A binder for this site has to cover exposed hydrophobic side chains on flexible-looking loops while accommodating a lysine and an arginine on the adjoining strands. The target is a Legionella protein with a bacterial immunoglobulin-like domain, and the binder is a helical miniprotein of 71 residues.

Target sequence: MKKRIPGIFGFGLILLSALGNAGTQPKFSIINTVRPPALIAPGDIVGAQYLVTNNTLITRELTLVPLTGVQQITAGPNACQNPFVLAHGQSCFLNLVFNSNFANGVHNGPEICKTVAGGGNVPSQFLCSQPSRTDLLNITVQ

Starting binder sequence: QELHNSPAYLFIKRLERFLARQSKETALRILAYVMREVRKMIARAGGARRAMLKDMLSHLQDMYADTELAQ

Predicted complex (target, then binder):
Amino acid sequence: MKKRIPGIFGFGLILLSALGNAGTQPKFSIINTVRPPALIAPGDIVGAQYLVTNNTLITRELTLVPLTGVQQITAGPNACQNPFVLAHGQSCFLNLVFNSNFANGVHNGPEICKTVAGGGNVPSQFLCSQPSRTDLLNITVQ
Amino acid sequence: QELHNSPAYLFIKRLERFLARQSKETALRILAYVMREVRKMIARAGGARRAMLKDMLSHLQDMYADTELAQ
């Protein structure tokens, strides 16, 4: 009983700072299809692209968590919109631009979450995915 | 912003882990129970706490639907 039926807030802390687990399928796959340069000069603007797939059994409305210096581009073939809707097994291309005029680098993400119901582009805390460690955005400005 | 530090997030992640060890039938019964309790909390809450609880309820409803469809 004591370990099986916790109250809403009866648990100890669970550290979940890295949700991309090796060996498990994430709720949303976020796979790098166009890799940006790792090292860029100040003022450079570079692109990245990911294929996002809904691995869950229900249709999801999803949004990109904001990252300083990163902008989503919604134009292009099968481009993820913002927010975007994926049925089970459906995919879209997350098109990103990193602009080094607005940030000194980026070393995490992109993170995709379900939206808060009725919130539009507001990411819900309860269901998010990131790329595998090797596919995370990793751009240094030098 | 840290989306992964709240007590509510941690509760949901512990619940997901626990449900993964249960039969489909038991998982659905537990989810129904948790959703009833969250609805009671929503009825007594206001402001930002009410909005967060509504989002939690929406996620629990999705967990239920996803679990119902699972084989």

All the structures and binding outcomes described here come from computational prediction, and none has been measured experimentally.

In the starting complex, binder residues Ala8 and Ile12 of helix 1 and Met52, Asp55, Met56 and His59 of helix 3 gather around the target's Phe126. Further along helix 3, Asp62, Asp66 and Leu69 meet the target's Leu57, Ile58 and Arg60. Each design is made from, and compared with, the best one so far, which I call the template.

With A8V, in helix 1, computed binding goes down sharply. The binder's Ala8 lies against target Phe126, and with valine there the binder cannot be placed reliably. The likely reason is that the space beside the ring fits a methyl group but not a branched side chain.

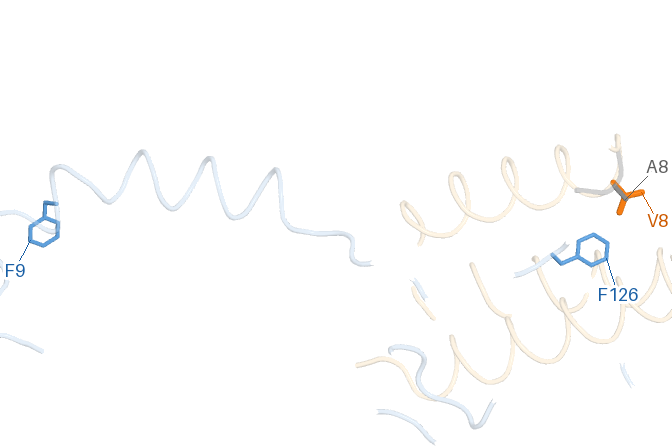
The A8V site near target Phe9 and Phe126, with the old side chain in gray, the new one in orange and target residues in blue. The close-ups each come from a single predicted structure, whose polar contacts are dashed; only those that persist from model to model count as bonds in the text.

D55K, in helix 3, is predicted to diminish binding greatly. The binder's Asp55 forms a salt bridge with target Lys114, hydrogen-bonds to Ser124 and rests on Val116 and Phe126. The lysine version has no dependable docking arrangement, plausibly because a long cation now faces another where a compact anion used to fit.

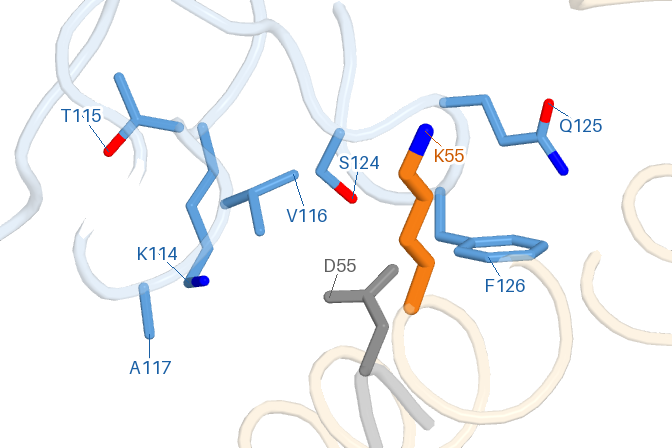
D55K among target residues including Lys114, Val116, Ser124 and Phe126.

The pair D55K+A65V is expected to hurt badly. The added replacement enlarges binder Ala65, which only grazes target Ile58, but the complex remains ill defined. The charge reversal is enough to account for this, and valine does not rescue it.

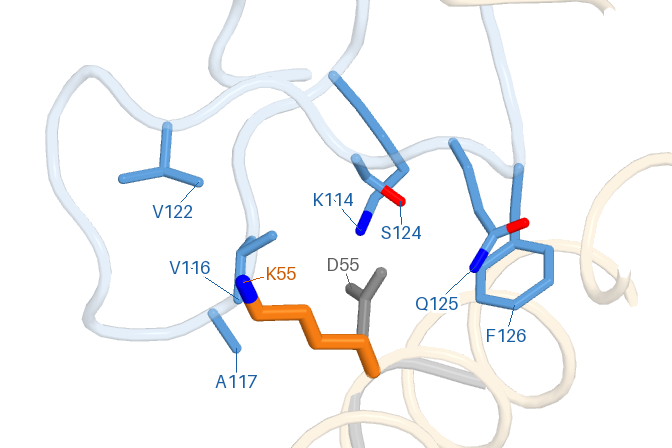
D55K from the paired design, laid onto the earlier pose near target Lys114, Val116, Ser124 and Phe126.

For A65V alone, computed binding goes down. Valine does make fuller contact with target Ile58, but the binder shifts. Its Asp66 gives up a hydrogen bond to the backbone of target Leu57, and target Lys114 changes partners from binder Asp55 to Asp62. The local gain apparently does not pay for the rearrangement.

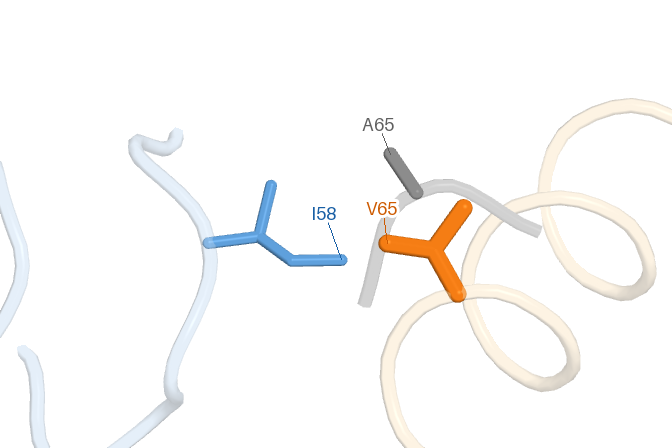
A65V beside target Ile58.

R14A leaves predicted binding about the same. Arg14, in binder helix 1, merely brushes target Leu13, and alanine makes no lasting contact, so the long charged side chain seems to add little to the interface.

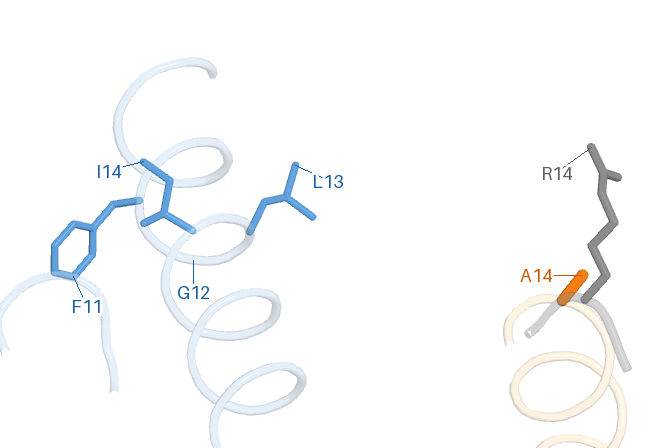
R14A with target Phe11, Gly12, Leu13 and Ile14.

The helix 3 replacement S58D is predicted to diminish binding. Binder Ser58 sits just within reach of target Lys114 and Ala117, and aspartate makes a salt bridge with that lysine. The binder moves, however, and its Asp62 also engages the lysine while Asp55 lets go. A new ion pair may be a poor bargain when it disturbs the fit around it.

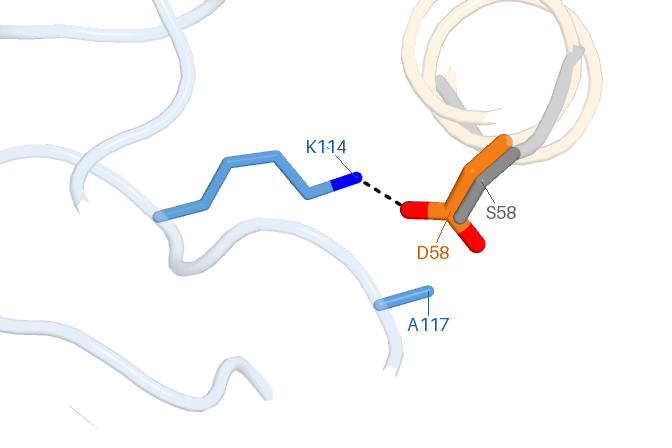
S58D next to target Lys114 and Ala117.

With L10M, computed binding hardly changes. Although the binder settles differently, neither leucine nor methionine at this helix 1 position holds a contact with the target, which fits the indifferent result.

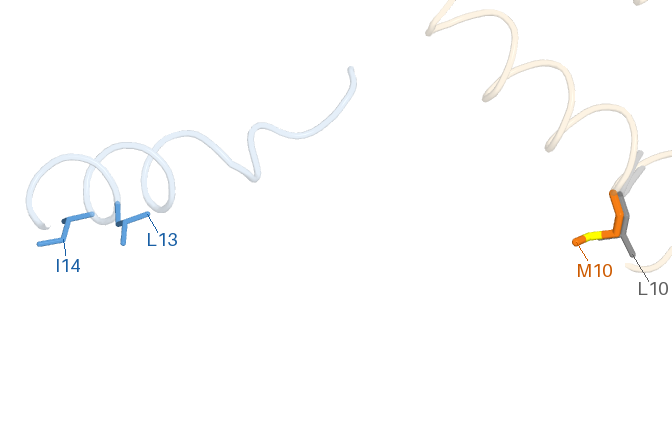
L10M with target Leu13 and Ile14.

L3F+L69A, which alters both ends of the binder, is expected to hurt. Leu3 lies on target Gln125, and phenylalanine extends that contact to Ser124 and Cys128. Alanine at binder position 69 still meets target Leu57, though with less hydrophobic surface to offer, and the binder shifts. Either replacement, or both, could be responsible.

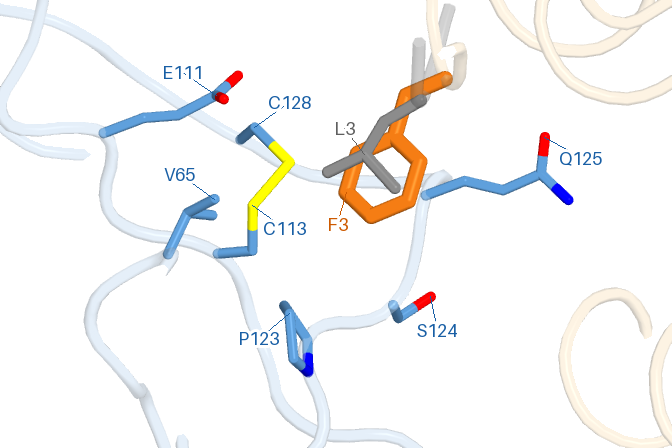
L3F among target residues including Ser124, Gln125 and Cys128.

With D66E, in helix 3, computed binding goes up. Glutamate keeps the aspartate's hydrogen bond to the backbone of target Leu57, and it adds packing against that leucine and a salt bridge with target Arg60. The extra methylene seems to supply the reach needed to do all this at once. A hydrogen bond between binder His4 and target Glu111 disappears, but the balance is favorable and this design becomes the template.

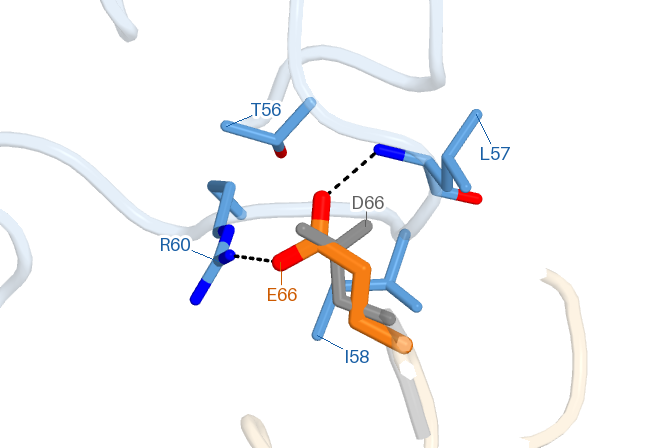
D66E with target Thr56, Leu57, Ile58 and Arg60.

D55T is predicted to diminish binding severely. Threonine still touches target Phe126 but loses the aspartate's interactions with Lys114, Ser124 and Val116. Binder Asp62 picks up the lysine, and binder His4 regains target Glu111 and Cys128, without making up the difference. Since a neutral residue fares badly here as well as a positive one, the aspartate's particular combination of shape and polar bonding probably matters.

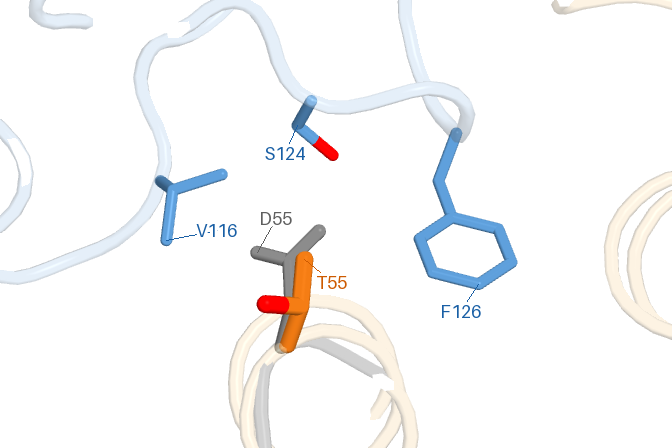
D55T near target Val116, Ser124 and Phe126, with the old binder laid onto the new pose.

P7L+I30T is predicted to boost binding, and both replacements enter the template. Neither position, in binder helices 1 and 2 respectively, has a persistent target contact before or after, and binder Ser6 actually loses its hydrogen bond to target Gln125. The contacts therefore do not explain the gain. Removing a proline could alter the start of helix 1, but the two effects cannot be separated.

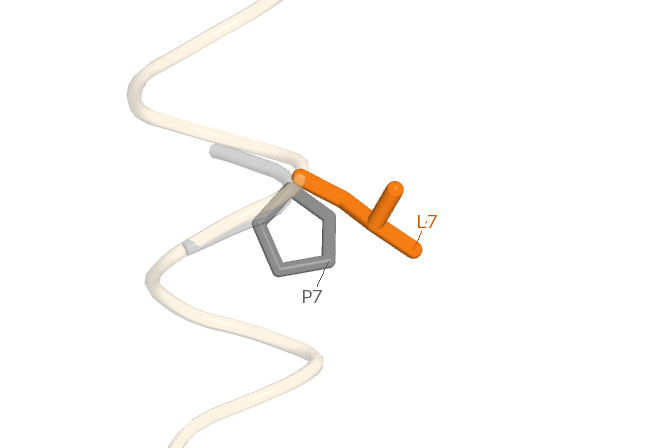
P7L, with no target residue close enough to be drawn.

E66R sends computed binding far down. In the template, Glu66 lies against target Thr56 and Leu57, bonds to the Leu57 backbone and pairs with Arg60. With arginine, no trustworthy model of the complex emerges, presumably because attraction to Arg60 turns into repulsion and the carboxylate's hydrogen bond goes too.

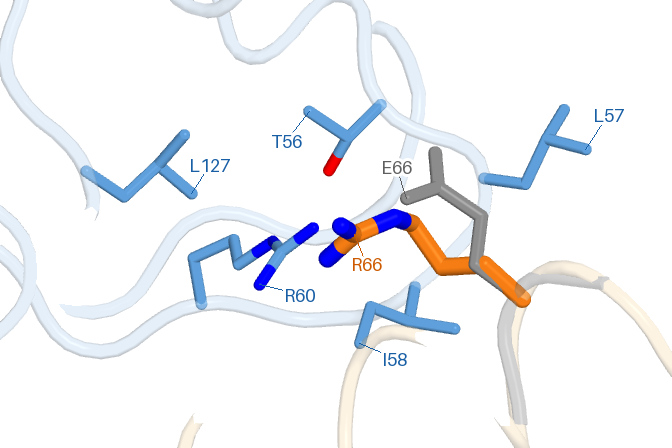
E66R laid onto the earlier pose, with target Thr56, Leu57, Ile58, Arg60 and Leu127.

D62E+A65L is expected neither to help nor to hurt. Binder Glu62 keeps the aspartate's contacts with target Ile58 and Arg60 and also bridges to Lys114, while binder Leu65 rests on Ile58. The lysine gains a hydrogen bond with binder His59 but loses its salt bridge to Asp55, so the gains and losses may cancel.

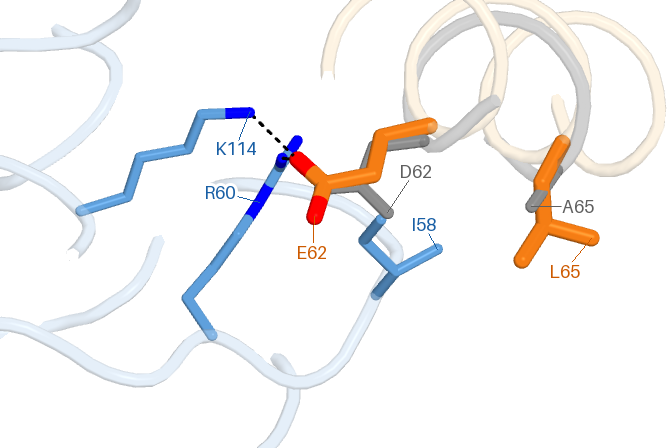
D62E+A65L with target Ile58, Arg60 and Lys114.

After A70E, predicted binding is essentially unchanged. This position is in the binder's tail beyond helix 3, where alanine and glutamate alike only skim target Leu57 and the new charge finds no steady partner.

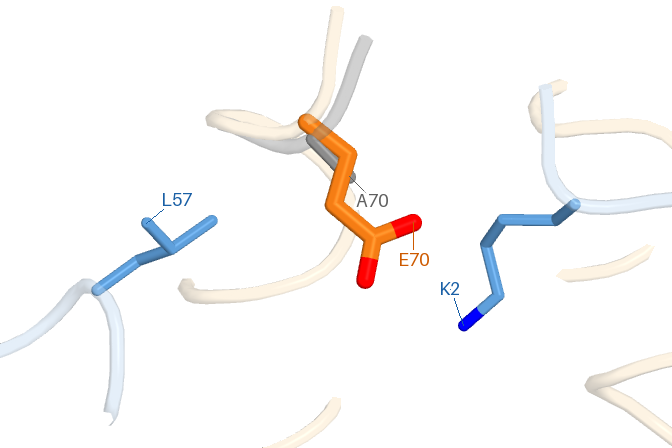
A70E near target Lys2 and Leu57, with the old binder laid onto the new pose.

D62E by itself keeps computed binding level. Glutamate again spans target Arg60 and Lys114, and the lysine again engages binder His59 and leaves Asp55. This ties the rearrangement to position 62 and suggests that leucine at 65 adds little. It also shows that the Asp55 salt bridge can sometimes be traded away, so that residue's value probably includes its other contacts.

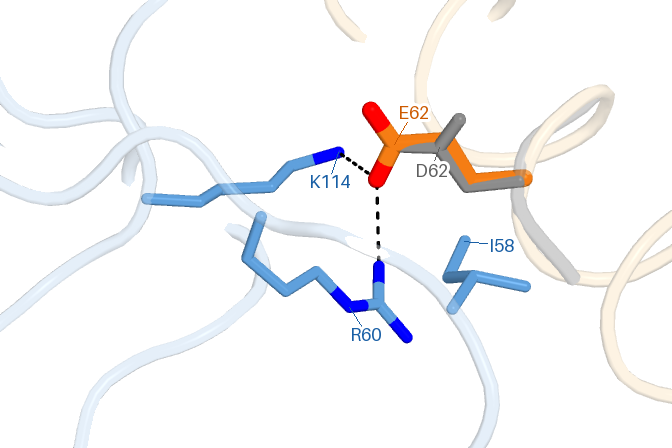
D62E with target Ile58, Arg60 and Lys114.

N5F makes no appreciable difference to predicted binding. Binder Asn5, in helix 1, uses its backbone to hydrogen-bond to target Gln125. With phenylalanine the binder shifts and only a glancing contact remains, which suggests that this bond is dispensable.

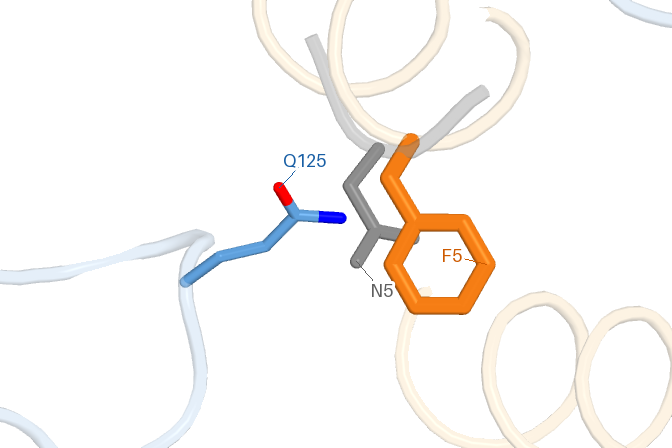
N5F beside target Gln125, with the old binder laid onto the new pose.

S58L is expected to hurt. Leucine turns the serine's marginal contact with target Ala117 into real packing, so the contacts alone do not account for the loss. As aspartate is also unfavorable here, I suspect this binder position is best kept small.

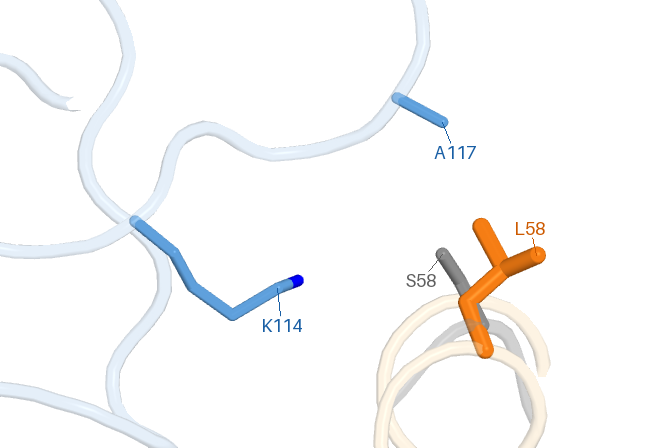
S58L next to target Lys114 and Ala117.

H4F is expected to help, and the design becomes the template. Binder His4, in helix 1, has no stable target contact at this stage, and phenylalanine has none either. Elsewhere, binder Met52 recovers the packing on target Phe126 that it has in the starting complex. The benefit may be indirect, through the way the helices sit around that ring.

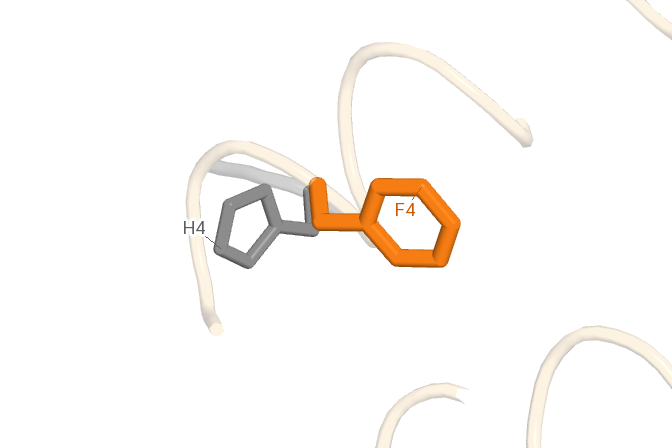
H4F, with no target residue near enough to be drawn.

With I12V, computed binding stays about where it is, and the template keeps isoleucine. Both side chains contact target Phe126 from helix 1, so this side of the pocket appears to tolerate losing one carbon.

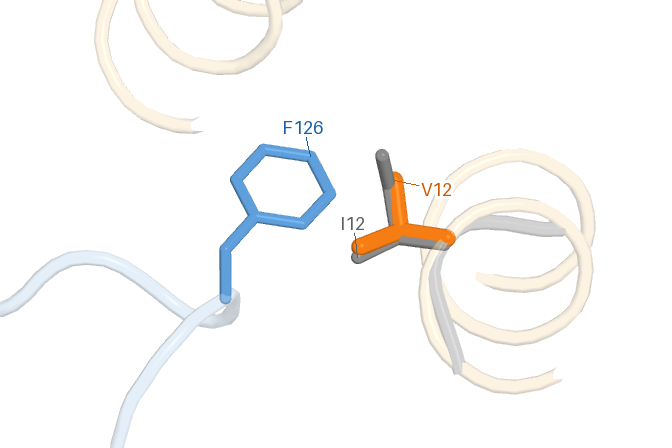
I12V beside target Phe126, with the old binder laid onto the new pose.

The best design overall carries H4F+P7L+I30T+D66E. Its predicted binding is far better than that of the starting binder, and its interface is modelled with confidence.

Final binder sequence: QELFNSLAYLFIKRLERFLARQSKETALRTLAYVMREVRKMIARAGGARRAMLKDMLSHLQDMYAETELAQ

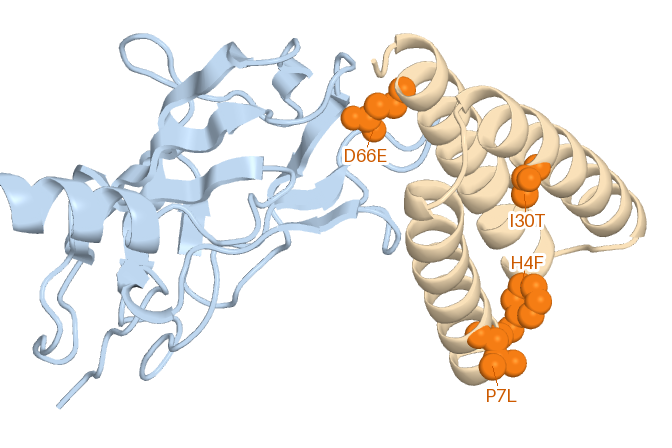
The whole final complex, with the target in pale blue, the binder in pale orange and the side chains that differ from the start as orange spheres.

The predictions favor a binder that encloses target Phe126, using a small residue at position 8, an aliphatic one such as isoleucine or valine at 12, and Met52, Met56 and His59 from helix 3. Binder Lys13 bonds to the backbone of that phenylalanine, while Tyr9 and Leu69 cover target Gln125 and Leu57. The predictions also favor well-placed acids along helix 3: aspartate at 55 for target Lys114 and Ser124, either acid at 62 for Arg60, and glutamate at 66 to reach both Arg60 and the Leu57 backbone. Outside the contact surface, they prefer binder Phe4 and the combination of Leu7 and Thr30, for reasons that remain uncertain.

They disfavor positive charge at binder positions 55 and 66, threonine at 55, valine at 8 or 65, and aspartate or leucine in place of Ser58. Several of these replacements add a contact and still lower computed binding, so a new contact should be judged by what happens to the whole interface.